Editing a minibinder against the effector RXLR-C04

The target was the secreted RxLR effector protein RXLR-C04 from Plasmopara halstedii.

Target sequence: SLRAIMSDTASGNGLGTRILRQTNDSDDLEPIRHAMLDMELLEKIAKDPKYAEEVFGNWRHNGQTKAEMENRLQSNGLLGKYRFIIDRYAEHLANSE

Starting minibinder: MSEAEEIIKDLKSPIKNFNATMELMIKAVEELETGDPKRALRKIKILKSSANFNLGLIMYHLKKLIEVLQ

Computed backbone of the complex, before any changes:
Amino acid sequence: SLRAIMSDTASGNGLGTRILRQTNDSDDLEPIRHAMLDMELLEKIAKDPKYAEEVFGNWRHNGQTKAEMENRLQSNGLLGKYRFIIDRYAEHLANSE
Amino acid sequence: MSEAEEIIKDLKSPIKNFNATMELMIKAVEELETGDPKRALRKIKILKSSANFNLGLIMYHLKKLIEVLQ
């Protein structure tokens, strides 16, 4: 199809140009974004330091990177409000190594 | 609210999110076979990340629940 041609050949620059968001590819992912992250979790992390440290430990154990967590919050429209949680998680990671 | 009741409350969202992720994973894997495999792979990477994140929370809270109820 025309879309496939633009993503594979016409752009010329590897994957970068083909990922120009020319279509609503992410519309198929909207339920995933809404289902991936609950604001209630973030609020509890914000309000309960002991809970936060336990959850951060779980994230670290499961290999969640700072960048992955930033992307998850950004995809849900929550990074502006909850960036401080990402900063706290980065600090947790630094202190654990 | 008891410690167990709070843990049970905290389990609900990640279970729901994991189930939703698996429903979408079925469709994305099917798309590898019958659609645009590059698009399908992109979806699978996101779904894998979501599944891992939510399963991790489920396992953490289940561990705490078992400890509380023992």
């Amino acid at each position: 199809s025309l879309r496939a041609i633009m993503s594979d050949t016409a752009s010329g620059n590897g994957l970068g140009t083909r990922i120009l968001r020319q279509t609503n590819d992410s519309d198929d992912l909207e339920p995933i974004r809404h289902a991936m992250l609950d604001m209630e979790l973030l609020e509890k992390i914000a309000k309960d330091p002991k809970y936060a440290e336990e959850v951060f430990g779980n994230w670290r154990h499961n290999g969640q990177t700072k960048a992955e967590m930033e992307n998850r919050l950004q995809s849900n429209g929550l990074l502006g409000k909850y960036r401080f949680i990402i900063d706290r998680y980065a600090e947790h990671l630094a202190n654990s190594e | 609210m008891s410690e167990a009741e709070e843990i049970i409350k905290d389990l609900k969202s990640p279970i729901k999110n994991f189930n939703a992720t698996m429903e979408l994973m079925i469709k994305a894997v099917e798309e590898l076979e019958t659609g645009d495999p590059k698009r399908a792979l992109r979806k699978i990477k996101i779904l894998k990340s979501s599944a891992n994140f939510n399963l991790g929370l489920i396992m953490y809270h289940l561990k705490k629940l078992i400890e509380v109820l023992q």

Every structure and binding outcome here was predicted from a model of the interface, not measured.

1. Asp10Trp replaced an aspartate in the binder's first helix that formed a salt bridge with target Lys44. With this edit, predicted affinity probably fell, and the starting design remained the running best. The tryptophan lay against target Glu40, Leu41 and Lys44, but the binder shifted and its Ser13 lost a hydrogen bond to target Asp38. The added bulk may not have repaid the lost polar bonds.

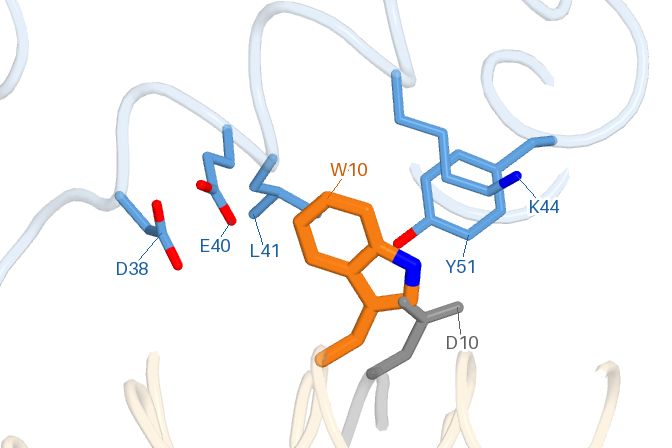
Asp10Trp, with the old side chain in gray, the new one in orange and target residues, including Glu40, Leu41 and Lys44, in blue. Only one of the repeated predictions is pictured each time, with dashes for its possible hydrogen bonds; the text counts only contacts that most of the models share.

2. Ile46Trp enlarged a residue in the binder's second helix that only grazed target Leu29 and Met36. After the edit, the binder was predicted to hold on about as tightly as the running best, which was retained. The tryptophan rested on target Arg33 and Met36. The binder also moved, trading some contacts for others, so gains and losses may have cancelled.

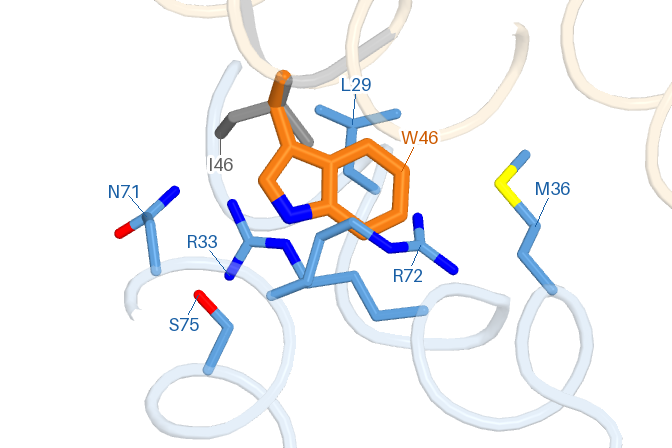
Ile46Trp near target Leu29, Arg33 and Met36, with the old binder superimposed on the new pose.

3. Asn17Lys/Leu32Ala/Leu57Ile changed both binder helices. Asn17 had touched target Ala35 and Met36, hydrogen-bonding to the Ala35 backbone, while binder Leu32 had no lasting contact and Leu57 brushed target Leu41, Val55, Asn58 and Trp59. Predicted binding by this variant trailed that of the running best, and it was dropped. Lys17 lay along target Ala35, Met36 and Leu37 without the hydrogen bond, Ile57 met target Trp59, and Ala32 stayed free. The loss could not be assigned to any one edit.

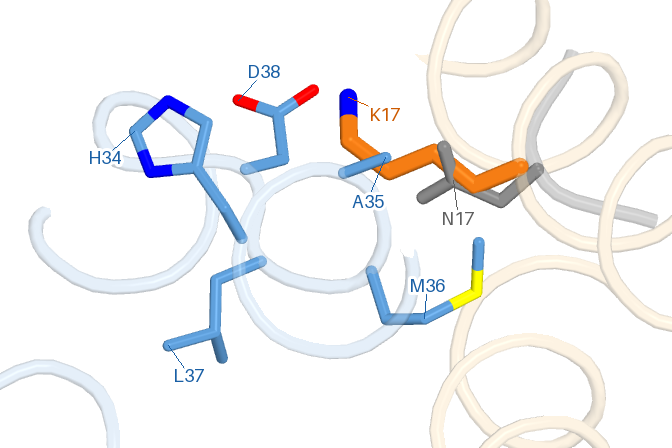
Asn17Lys beside target Ala35, Met36 and Leu37.

4. Lys43Arg/Phe53Ser/Asn54Trp altered the binder's second helix. Phe53 had nestled among target Leu37, Leu41, Trp59, Gln64, Met69 and Arg72, whereas Lys43 only skimmed target Asp28 and Leu29, and Asn54 target Met36. The result was a far looser predicted binder than the running best, and was discarded. It could not be placed reliably on the target. Removing a large nonpolar side chain from a largely hydrophobic pocket was a plausible cause, although the other edits may have contributed.

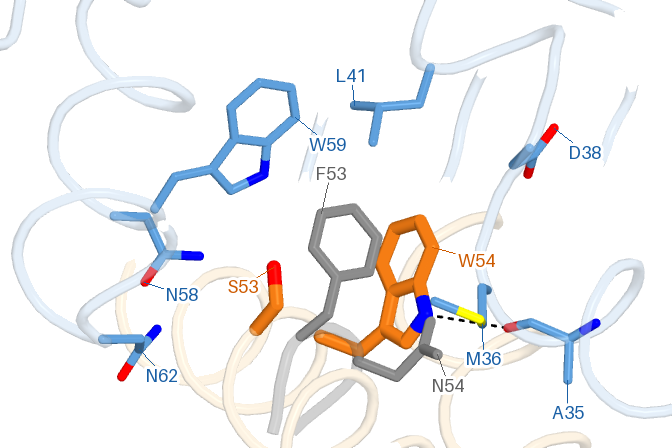
Phe53Ser/Asn54Trp with target Met36, Leu41 and Trp59.

5. Ser50Glu put an acid at a second-helix position that had rested against target Met36. With this edit, modelled affinity stayed about where it was, and the serine was kept. The glutamate touched target Ile32 and formed a salt bridge with target Arg72. However, the binder shifted, and losing the links from its Glu6 to target Lys44 and its Ser13 to target Asp38 may have offset the new pairing.

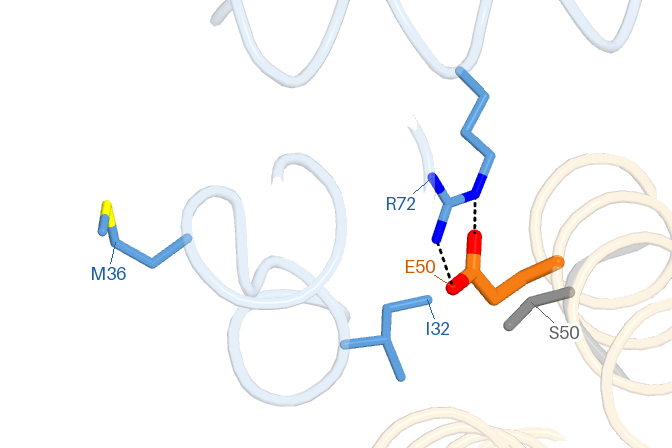
Ser50Glu with target Ile32, Met36 and Arg72.

6. Ser50Leu gave the same binder position, next to target Met36, a nonpolar side chain. After the edit, the binder was expected to hold on far more loosely than the running best, so leucine was not adopted. No dependable binding arrangement emerged. Since glutamate had been tolerated, size alone seemed an unlikely cause, and a branched, greasy group may have been poorly suited to the surroundings of target Arg72.

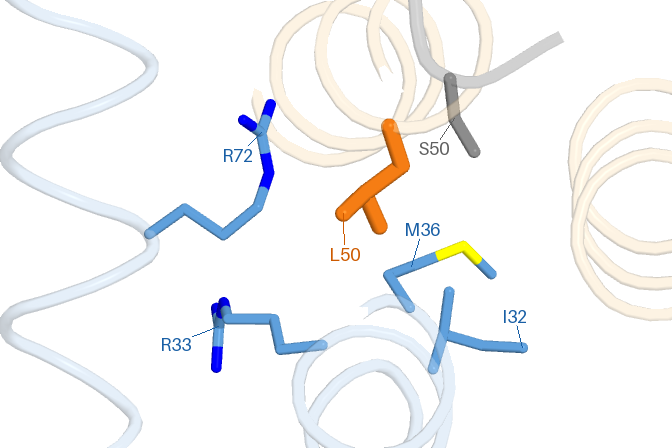
Ser50Leu with target Ile32, Arg33, Met36 and Arg72.

7. Asn17Phe replaced the first-helix asparagine that touched target Met36 and hydrogen-bonded to the backbone of target Ala35. Predicted binding probably trailed that of the running best, and the edit was set aside. The ring lay on target Met36 and Leu37 in a shifted complex. It could not make the hydrogen bond, but its bulk and the accompanying movement could equally have been responsible.

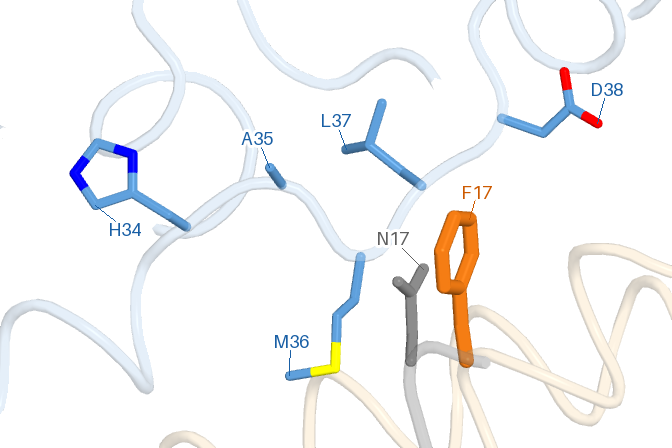
Asn17Phe beside target Ala35, Met36 and Leu37.

8. Phe53Met exchanged the binder's ring among target Leu37, Leu41, Trp59, Gln64, Met69 and Arg72 for a flexible nonpolar chain. The result was a far tighter predicted binder, which became the running best. Met53 kept all those partners except Leu41, and its backbone hydrogen-bonded to target Trp59. As the binder resettled, its Asp10 and Pro14 took up target Leu41, and its Lys48 paired with target Glu68. Methionine probably adapted to the pocket better than the rigid ring had.

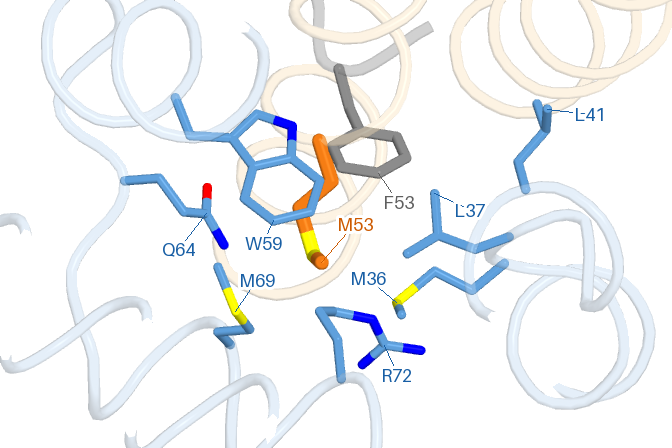
Phe53Met among target Leu37, Trp59, Gln64, Met69 and Arg72.

9. Asn54Asp, made on the Met53 design, placed a charge on a second-helix residue that now hydrogen-bonded to the backbone of target Met36. With this edit, predicted affinity fell, and the running best stood. The aspartate formed a salt bridge with target Arg72, but the binder moved and its Lys43 and Lys48 lost their bridges to target Asp28 and Glu68. In this setting, the new charge pair apparently did not cover those losses and that of the amide's hydrogen bond.

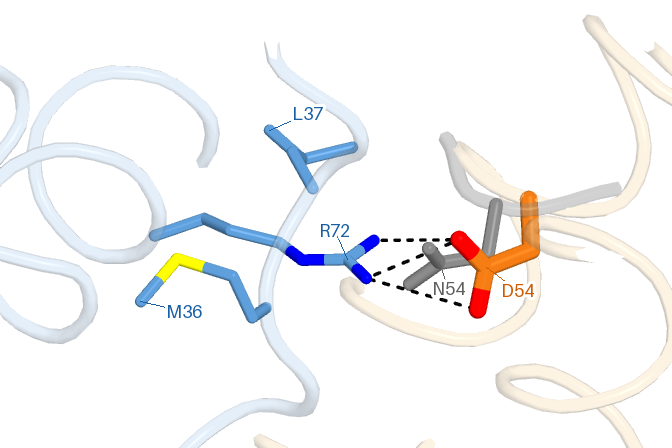
Asn54Asp with target Met36, Leu37 and Arg72.

10. Ala20Phe/Ser50Asp/Asn54Asp spanned both binder helices. Ala20 had no stable partner, Ser50 hydrogen-bonded to target Arg72, and Asn54 to the backbone of target Met36. After these edits, the binder was predicted to hold on slightly more tightly than the running best, and all were carried forward. Phe20 lay on target Arg33 and Ala35, Asp50 hydrogen-bonded to target His34 and through its backbone to Arg72, and Asp54 formed a salt bridge with that arginine. Because Asn54Asp alone had been unfavorable, one or both companions presumably compensated for it or changed its setting.

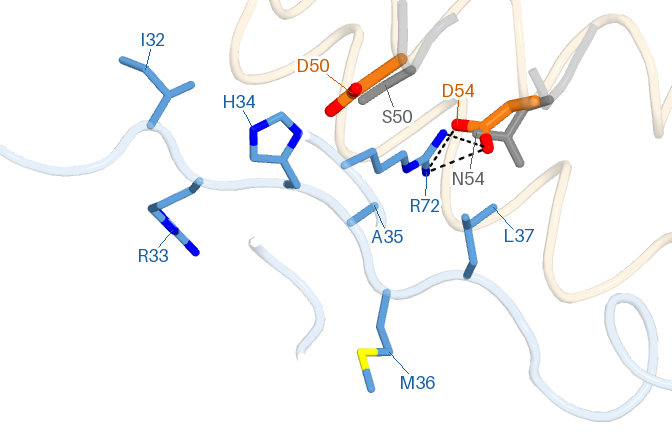
Ser50Asp/Asn54Asp with target His34, Met36 and Arg72.

11. Asn17Ile removed a first-helix amide that, in the new running best, touched target Ala35 and hydrogen-bonded to the backbone of target Met36. Computed binding resembled that of the running best, and asparagine stayed. The isoleucine contacted target Met36 and Leu37, while binder Phe20 left target Arg33 and Ala35 for Ile5, Gly14 and Leu15. The hydrogen bond thus appeared dispensable here, perhaps because nonpolar contact replaced it.

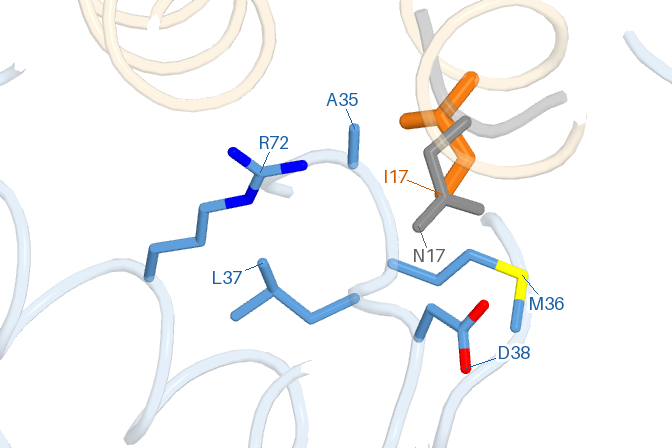
Asn17Ile beside target Ala35, Met36 and Leu37.

12. Leu32Ala/Leu55Ala/Leu57Phe changed three binder leucines. Leu32 had no regular partner, Leu55 grazed target Asn62, and Leu57 sat against target Val55 and Trp59. The resulting binder was predicted to be about as tight as the running best and was not kept. Phe57 reached further, adding target Leu41, Ile45 and Tyr51, and neither alanine gained a partner. The wider contact may have been offset by lost backbone hydrogen bonds from binder Asn52 and Met53 to target Asn62 and Gln64.

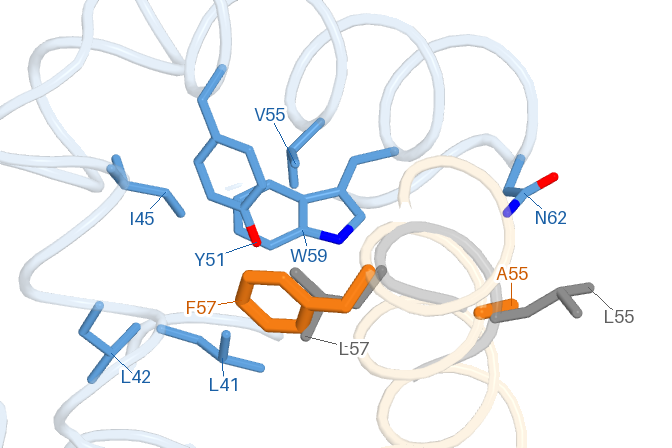
Leu55Ala/Leu57Phe with target Leu41, Ile45, Tyr51, Val55, Trp59 and Asn62.

13. Arg39Lys/Asn52Ser/Tyr60Phe ran along the binder's second helix. Arg39 had paired with target Glu30, Asn52 had hydrogen-bonded to target Asn62, and Tyr60 had leaned on target Tyr51 and Glu54. With these edits, predicted affinity fell, and none was retained. Lys39 traded the salt bridge for contacts with target Ser26 and Leu29. Ser52 kept only its backbone bond to Asn62 but bonded to target Gln64, and Phe60 kept the tyrosine's partners. The altered polar contacts were plausible causes, though no edit was tested alone.

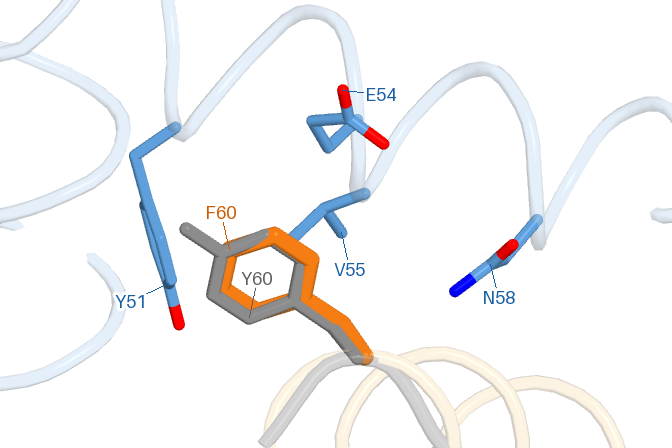
Tyr60Phe with target Tyr51, Glu54, Val55 and Asn58.

14. Asp36Lys reversed a charge in the loop between the binder's helices, where the aspartate had made no persistent target contact. After the edit, the binder was predicted to hold on slightly more tightly, and it became the running best. The lysine only just reached target Asp25, so direct contact explained little. A positive charge may have been better suited to the acidic target stretch around Asp25 and Asp28, since charges act at a distance.

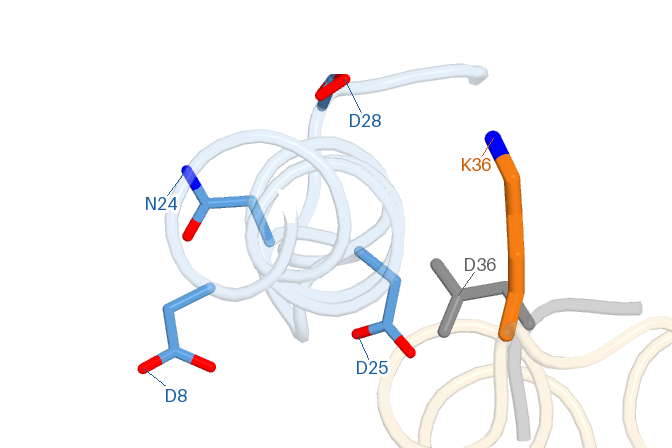
Asp36Lys with target Asp8, Asn24, Asp25 and Asp28.

15. Lys63Tyr replaced a lysine late in the binder's second helix that formed a salt bridge with target Glu54. Predicted binding by this variant resembled that of the running best, and the lysine was kept. The tyrosine found no steady partner, while binder Glu33 gained contacts with target Leu15 and Ile19, and binder Gly35 with target Arg18. Either the bridge contributed little or these distant gains made up for it.

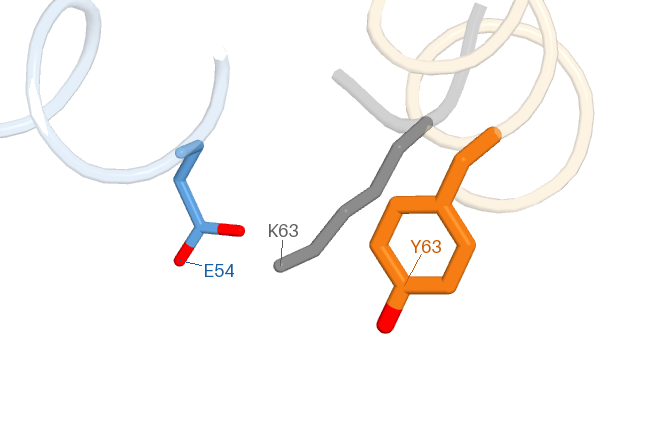
Lys63Tyr with target Glu54.

16. Ser49Asn/His61Arg/Lys63Tyr altered the binder's second helix. Ser49 had touched target Glu68 and bonded through its backbone to target Gln64, binder His61 had rested on and hydrogen-bonded to target Tyr51, and Lys63 had paired with target Glu54. The result was a far looser predicted binder than the running best, and was dropped. Its placement was too uncertain to reveal new contacts. As Lys63Tyr alone had been tolerated, suspicion fell on Ser49Asn, His61Arg or the combination.

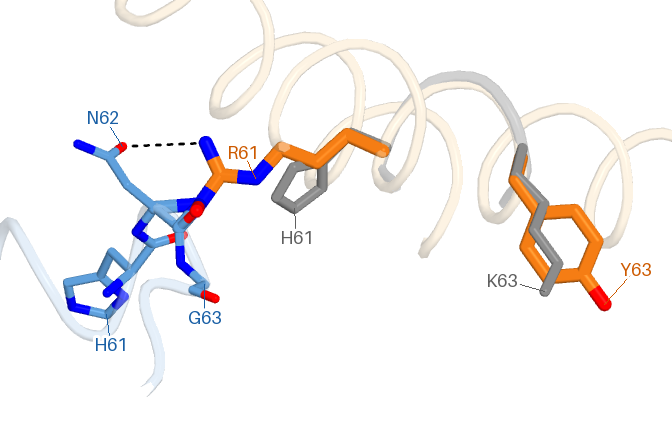
Binder edits His61Arg/Lys63Tyr with the target's own His61, Asn62 and Gly63, the old binder superimposed on the new pose.

17. Leu57Met substituted a longer, unbranched chain for the second-helix leucine lying against target Val55 and Trp59. With this edit, modelled affinity fell, and leucine was retained. The methionine touched target Leu41 and Val55 but no longer Trp59, and binder Ser49 lost its backbone bond to target Gln64. Leaving Trp59 may have mattered, since the tolerated Phe57 variant kept that contact, although keeping it had not been enough for the Ile57 variant.

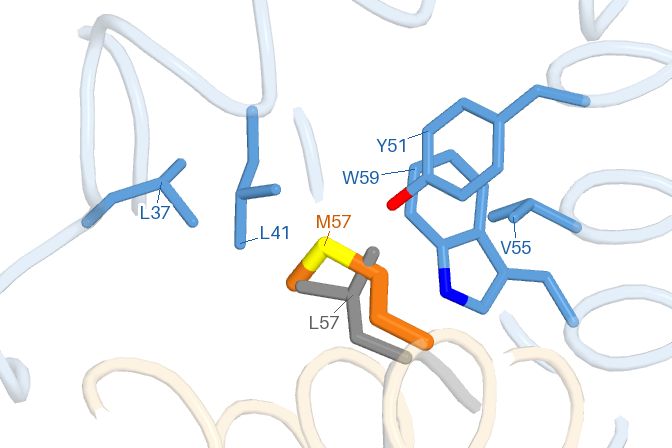
Leu57Met with target Leu41, Val55 and Trp59.

The best design overall came from variant 14 and carried Ala20Phe/Asp36Lys/Ser50Asp/Phe53Met/Asn54Asp. It was predicted to bind far more tightly than the starting design.

Final sequence: MSEAEEIIKDLKSPIKNFNFTMELMIKAVEELETGKPKRALRKIKILKSDANMDLGLIMYHLKKLIEVLQ

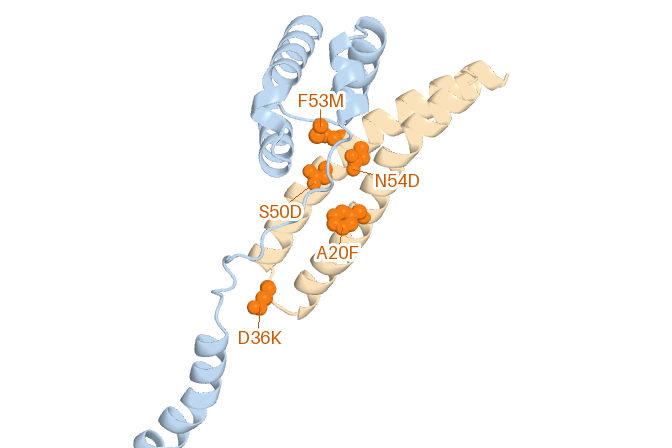
The whole final complex, with the target in pale blue, the binder in pale orange and side chains that differ from the start as orange spheres.

Above all, the predictions favored a flexible nonpolar side chain, methionine, at binder position 53, in the pocket lined by target Leu37, Trp59 and Met69. Nearby, binder Leu57 covered target Val55 and Trp59, binder Tyr60 and His61 met target Tyr51, and binder Asn52 bonded to target Asn62. Around this core, the models favored complementary charge, probably including an acid at binder position 10 facing target Lys44. Slight gains came from lysine at binder position 36, near the target's acidic loop, and from aspartates at 50 and 54, by target His34 and Arg72, introduced together with phenylalanine at 20.

The predictions argued against leucine at binder position 50, methionine at 57, aspartate at 54 on its own and, less certainly, large aromatic rings at 10 and 17. Combinations containing Phe53Ser or His61Arg fared very poorly, though neither edit was isolated. Larger rings at 46 and 57 added contacts without a predicted gain, suggesting that this target rewarded fit and matching charge more than bulk.